An asparagine sits in a loop just ahead of a helix, with an antibody's backbone hydrogen-bonded to it. It belongs to our target, a DUF1488 family protein from Paraburkholderia. The structures and binding effects we discuss are all computed predictions, not experimental results.

Here is the target: MDSTFAADVSLSADGKLVLFFISAHNQSVQCSISREALEQHFWLPAGANDARTLKAFADGRQRITAAAERRMLKSSGAPIALNTAEFARQ

And here is the starting antibody Fv: VH: QVQLVQSGAEVKKPGASVKVSCKASGYTFTDALIHWVRQAPGQGLEWMGYILMSYGIKNYHQNFKDRVTMTRDTSISTAYMELSRLRSDDTAVYYCARRDADDEDGYGMDPWGQGTTVTVSS VL: DIVMSQSPSSLSASVGDRVTITCKSSQSLYNSDLKKNQLAWYQQKPGKSPKLLIYWADKLESGVPDRFSGSGSGTDFTLTISSLQPEDFATYYCQQNRPRPTFGQGTKLEIK

Numbering is sequential along each chain, which makes our asparagine target Asn49. Heavy-chain CDR-H3 meets it, while CDR-H2 lies across the target's N-terminal stretch and the helix around Leu54. The light chain mainly reaches the target loop from Ser12 to Lys16. Each design is built on, and compared with, the best design so far.

We begin with heavy-chain K58R+A101Q, which ranks far worse than the start. Heavy-chain Arg58 keeps the backbone pairing with target Asp8 and Val9 and touches Ala7, but loses the bond to Ala6. Heavy-chain Gln101 retains target Ala51 and gives up Arg52. Either edit could be responsible.

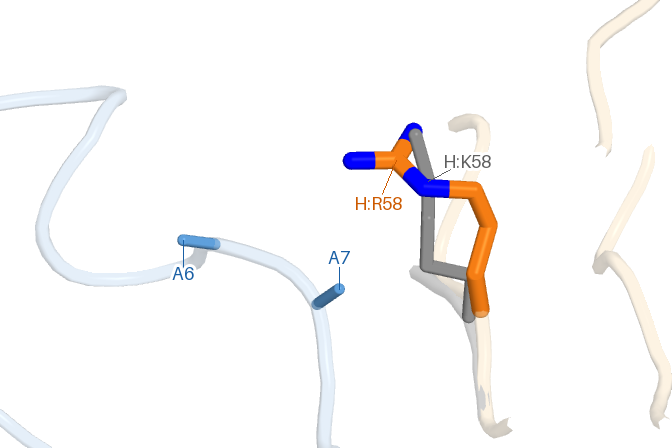
Heavy-chain K58R beside target Ala6 and Ala7, with the old side chain gray, the new one orange and target residues blue. Each close-up shows one of several predicted models, with close polar atoms joined by dashes; the text follows the consensus of the predictions, so the two can differ.

Heavy-chain L52F is expected to reduce affinity sharply. The leucine rests against target Leu54 and Lys55, and with phenylalanine the complex cannot be placed reliably. A rigid ring may be too bulky this close to the helix.

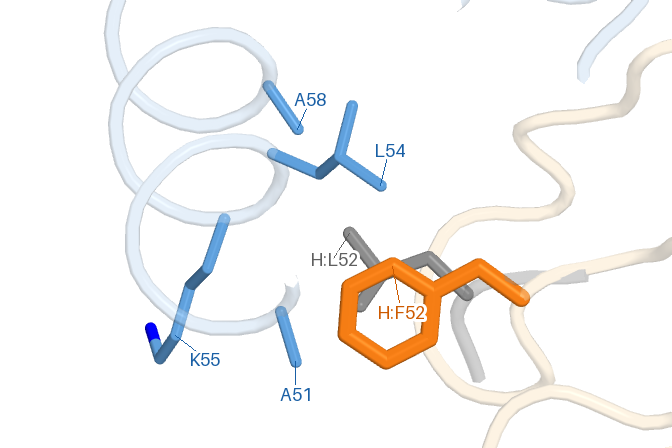
Heavy-chain L52F with target Ala51, Leu54, Lys55 and Ala58.

With heavy-chain Y55K+A101L, we expect a much weaker binder. The tyrosine lies against target Phe5, Ala6, Ala58 and Arg61, and the alanine against target Ala51 and Arg52. The new contacts are uncertain, but lysine may suit that partly hydrophobic, partly positive patch poorly, and leucine may crowd the helix.

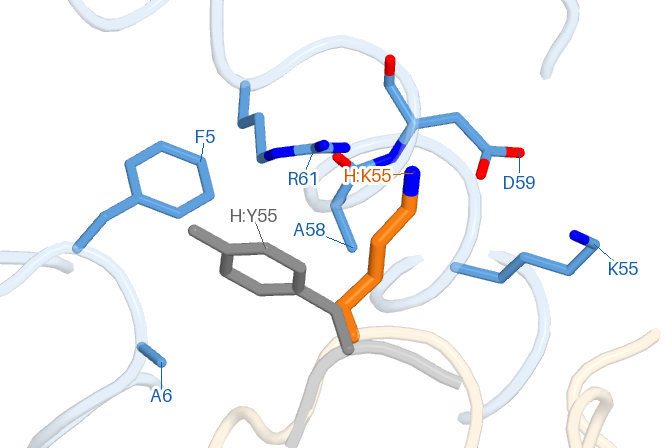
Heavy-chain Y55K, laid onto the earlier pose, near target Phe5, Ala6, Ala58 and Arg61.

Next, heavy-chain Y55L + light-chain P99I is predicted to impair binding severely. Leucine stays hydrophobic but lacks the tyrosine's broad ring, while isoleucine replaces a proline that touches target Ser12 and Ala13. No dependable structure emerges, so we can only suspect that the shape of one or both rings matters.

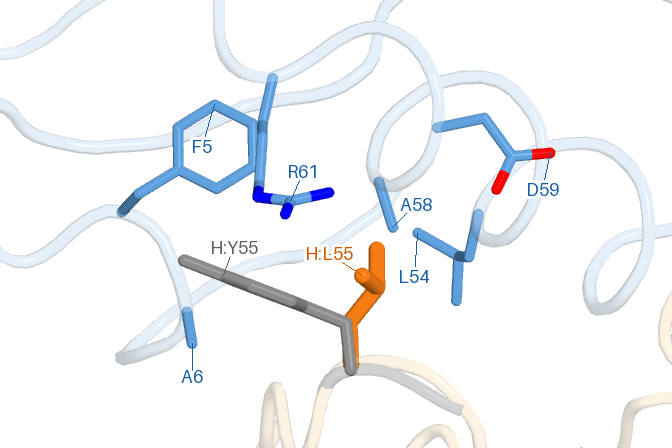
Heavy-chain Y55L, laid onto the earlier pose, near target Phe5, Ala58 and Arg61.

Heavy-chain N59R + light-chain R98M ranks far worse. Originally the asparagine touches target Val9, and the light-chain arginine touches target Ala13. Where their replacements sit is unresolved. Both edits alter charge and shape, and we cannot separate their effects.

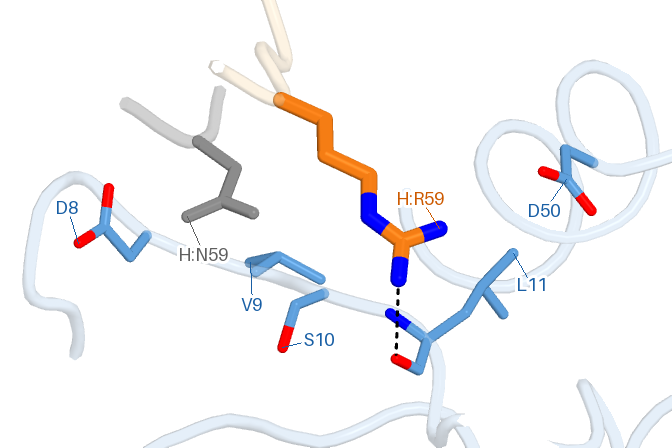
Heavy-chain N59R with target Asp8, Val9, Ser10 and Asp50.

Now take heavy-chain D31S+D103S, which is expected to reduce affinity greatly. Heavy-chain Asp31, in CDR-H1, lies against target Lys55, and heavy-chain Asp103 bonds to target Asn49 through its backbone. The variant has no trustworthy pose, though losing a negative charge beside the lysine is one plausible cost.

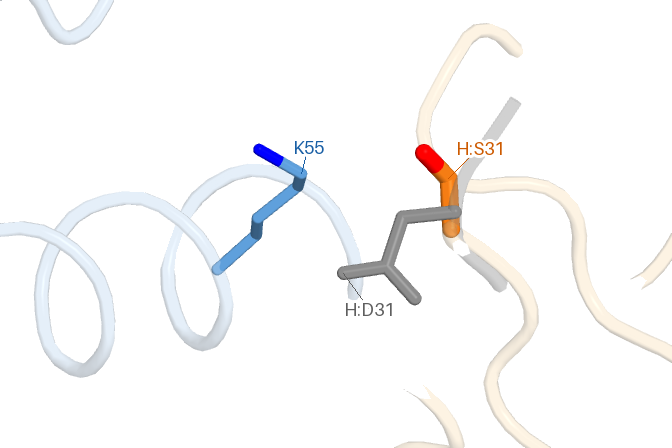
Heavy-chain D31S beside target Lys55.

Heavy-chain I57G + light-chain D33A is expected to be a far weaker binder. The isoleucine nestles among target Phe5, Ala6, Val9, Phe57 and Ala58, and the CDR-L1 aspartate forms a salt bridge with target Lys16. The new arrangement is uncertain, but glycine cannot fill that hydrophobic patch, nor can alanine pair with a charge.

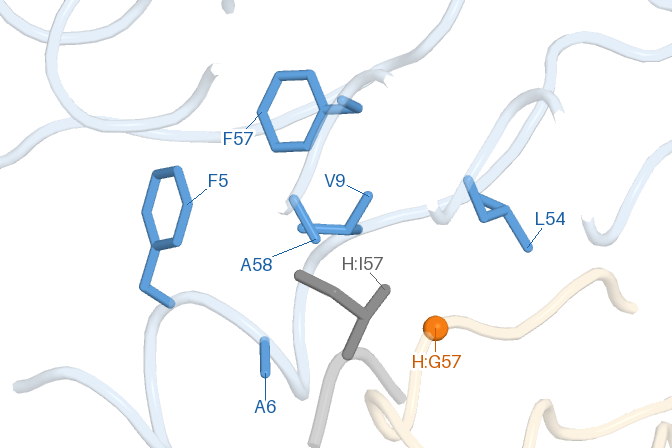
Heavy-chain I57G among target Phe5, Val9, Leu54 and Phe57.

Heavy-chain D100N, in CDR-H3, ranks worse. Its backbone bond to target Asn49 survives, so the local contact offers no explanation. Elsewhere, target Asp50 trades its bond with light-chain Asn97 for contact with heavy-chain Leu33 and a salt bridge to heavy-chain Arg99, while heavy-chain Ile57 loses target Phe57. The cost may be indirect.

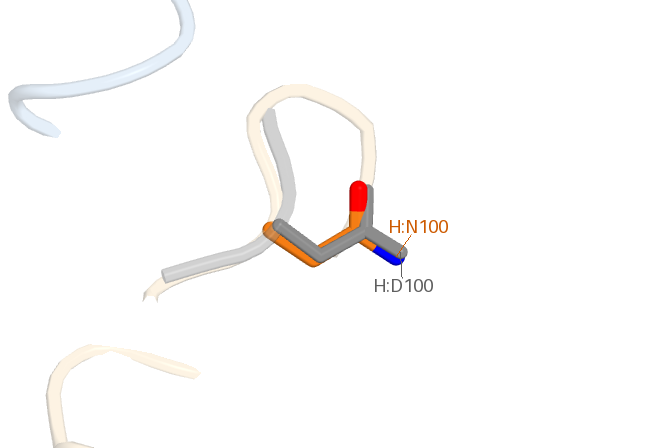
Heavy-chain D100N, with no target residue close enough to draw.

For heavy-chain L52M, the prediction is badly impaired binding. Methionine replaces the leucine against target Leu54 and Lys55, and no clear binding mode results. Since a flexible chain and a ring both fare poorly here, leucine's compact, branched shape seems to count for more than hydrophobicity alone.

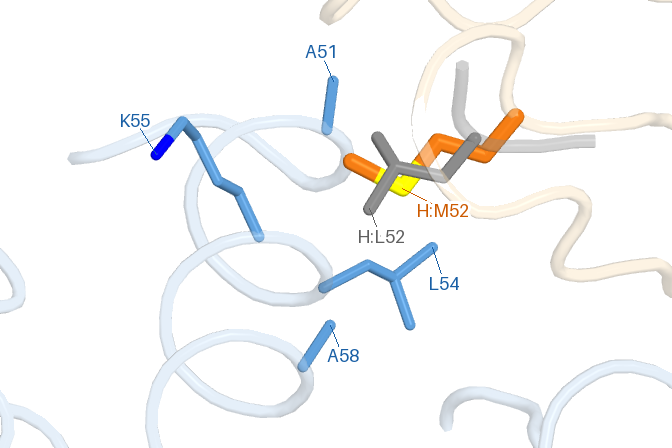
Heavy-chain L52M with target Ala51, Leu54, Lys55 and Ala58.

Heavy-chain G106K is expected to reduce affinity. Glycine only grazes target Asn49, and lysine does no more, while heavy-chain Leu52 slips away from target Lys55. The edit appears to add a long, charged side chain to CDR-H3 without finding it a partner.

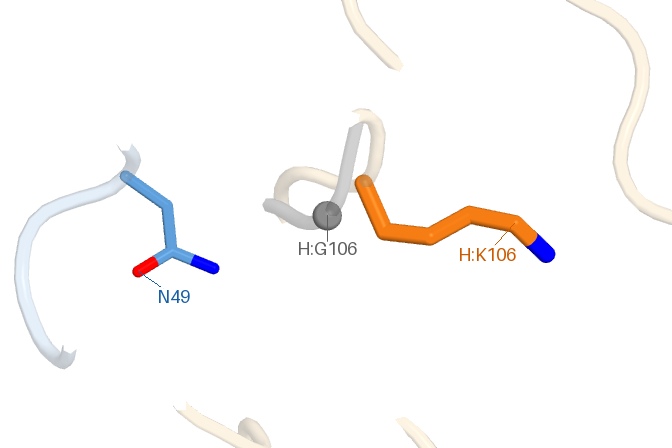
Heavy-chain G106K beside target Asn49.

In CDR-H2, heavy-chain G56Y ranks far worse, so the start remains the best design so far. The glycine just brushes target Ala6, and the tyrosine variant cannot be positioned with confidence. Perhaps this loop needs glycine's backbone freedom, or lacks room for a ring.

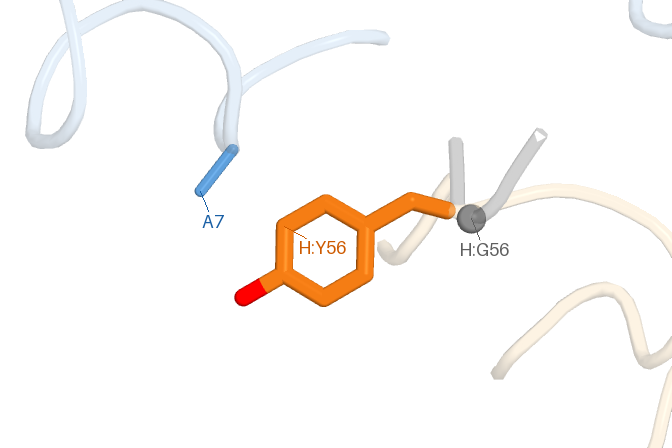
Heavy-chain G56Y beside target Ala7.

In CDR-H3, heavy-chain D105Y is expected to enhance affinity, and we carry it forward. Neither side chain makes steady contact with the target, so the benefit looks indirect. Heavy-chain Tyr107 now rests on target Asn49, heavy-chain Asn59 bonds to target Asp8, and heavy-chain Arg99 pairs with target Asp50. The bonds from heavy-chain Asp103 to target Asn49 and from light-chain Asn97 to target Asp50 disappear. That new salt bridge also occurs in poorer designs, so it cannot by itself explain the gain.

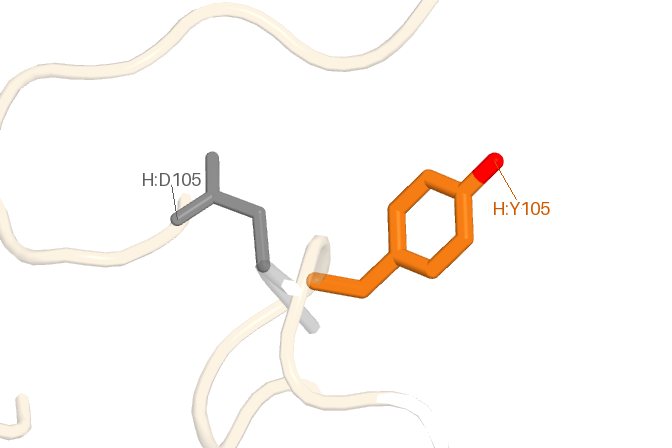
Heavy-chain D105Y, with the old binder laid onto the new pose and no target residue close enough to draw.

On that background, heavy-chain E104V+G106N is predicted to improve binding, and both edits join the best design so far. The glutamate has no lasting target contact, whereas valine tucks against target Pro45, Ala48 and Arg52 and pairs backbone to backbone with Asn49. A small hydrophobic group plausibly suits the proline, the alanine and the arginine's carbon stem. Heavy-chain Asn106 also bonds to target Asn49 through its backbone, where glycine merely skims it.

Farther away, heavy-chain Asp31 gains a salt bridge to target Lys55, heavy-chain Lys58 shifts a backbone bond from target Ala6 to Ala7, and heavy-chain Ile57 loses target Phe57 and Ala58. Because the edits arrive together, neither gets sole credit.

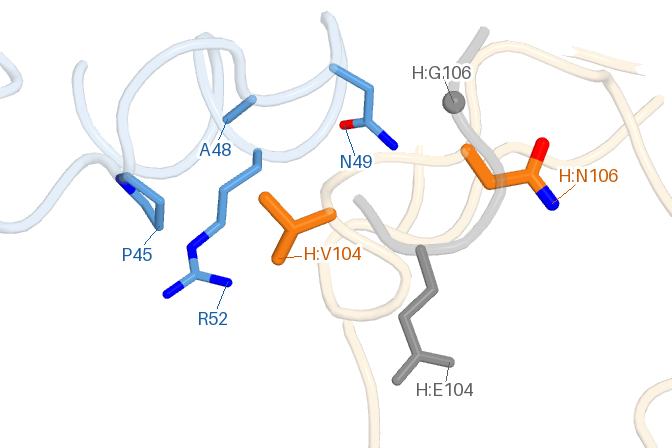
Heavy-chain E104V+G106N with target Pro45, Ala48, Asn49 and Arg52, the old binder laid onto the new pose.

Heavy-chain G108A is expected to give a much weaker binder. Neither residue holds a steady target contact, yet heavy-chain Leu33 loses target Asp50 and Leu54, and heavy-chain Tyr50 moves its hydrogen bond from the backbone of target Val9 to Asp50. An added bond from heavy-chain Val104 to target Asn49 evidently does not compensate. The methyl group may reshape CDR-H3 and disturb its neighbours.

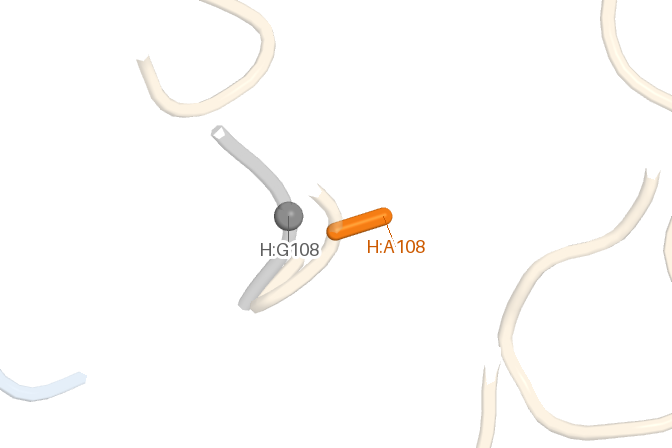
Heavy-chain G108A, with no target residue close enough to draw.

Heavy-chain D31K + light-chain P99Y ranks far worse. Lysine replaces the salt-bridge partner of target Lys55 with a like charge, and tyrosine puts a large ring where proline meets target Ser12 and Ala13. Repulsion and crowding are both reasonable guesses, with no reliable structure to decide between them.

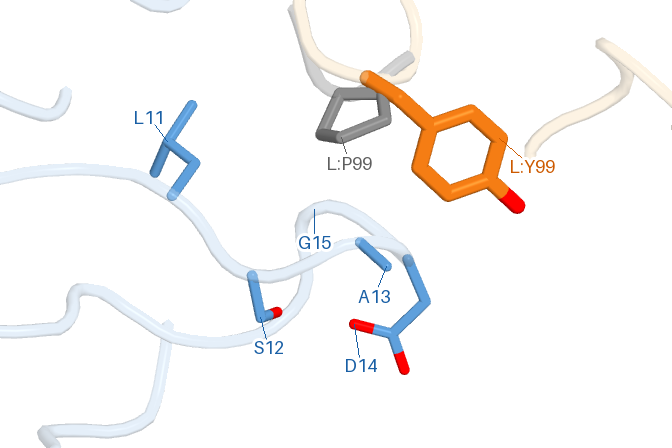
Light-chain P99Y, laid onto the earlier pose, along target Leu11 to Gly15.

Heavy-chain D100F+Y105M is predicted to impair binding greatly. In the best design so far, the aspartate's backbone bonds to target Asn49, and the tyrosine has by now settled against target Gly47 and Ala48. The variant's contacts are undetermined. Changing either residue could upset the way CDR-H3 follows this loop.

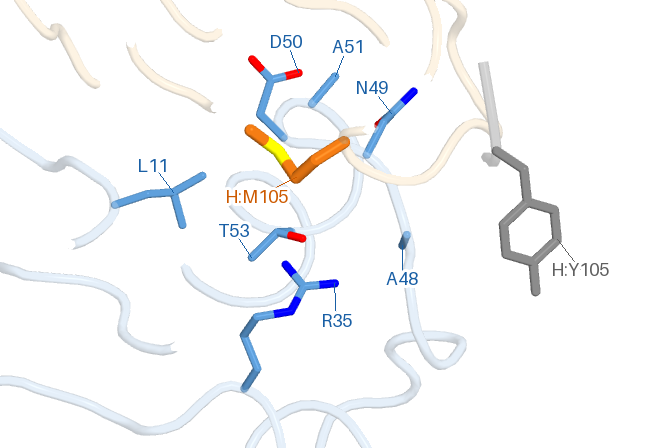
Heavy-chain Y105M, laid onto the earlier pose, with target Ala48, Asn49, Asp50 and Ala51.

The best design overall therefore carries heavy-chain E104V+D105Y+G106N. It ranks far better than the start, and its interface is predicted with confidence.

Its sequence is: VH: QVQLVQSGAEVKKPGASVKVSCKASGYTFTDALIHWVRQAPGQGLEWMGYILMSYGIKNYHQNFKDRVTMTRDTSISTAYMELSRLRSDDTAVYYCARRDADDVYNYGMDPWGQGTTVTVSS VL: DIVMSQSPSSLSASVGDRVTITCKSSQSLYNSDLKKNQLAWYQQKPGKSPKLLIYWADKLESGVPDRFSGSGSGTDFTLTISSLQPEDFATYYCQQNRPRPTFGQGTKLEIK

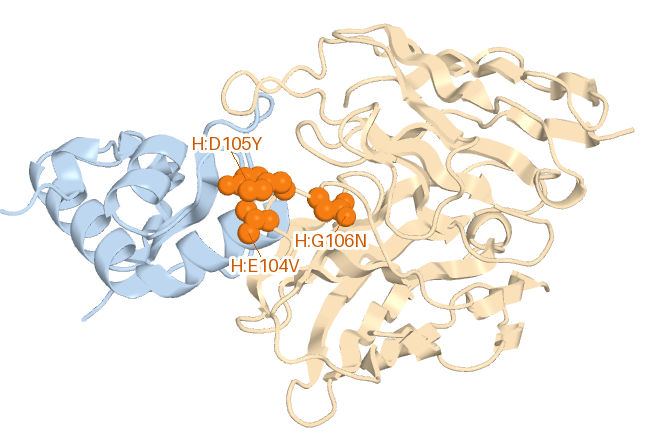
The whole final complex, with the target pale blue, the binder pale orange and the side chains of heavy-chain E104V+D105Y+G106N as orange spheres.

So what does this target want? Around target Asn49, the predictions favor a CDR-H3 that offers backbone hydrogen bonds, here from heavy-chain Asp100, Asp103, Val104 and Asn106. They favor uncharged packing on the surrounding loop, from a small branched side chain at heavy-chain position 104 and tyrosines at 105 and 107. Charge fits where it has a partner, as with heavy-chain Asp31 against target Lys55 and heavy-chain Arg99 against target Asp50.

Across the target's helix and N-terminal stretch, the favored design keeps aliphatic heavy-chain Leu33 and Ile57, aromatic heavy-chain Tyr50 and Tyr55, and hydrogen bonds from the heavy-chain Lys58 backbone and Asn59. Light-chain Arg98 and Pro99 hold the target loop from Ser12 to Asp14, though they are only ever edited alongside other positions.

The predictions argue against phenylalanine or methionine for heavy-chain Leu52, against enlarging heavy-chain Gly56 or Gly108, against neutralizing heavy-chain Asp100, and against lysine at heavy-chain position 106. Those two glycines deserve particular care, because a residue that hardly meets the target can still matter greatly to predicted binding.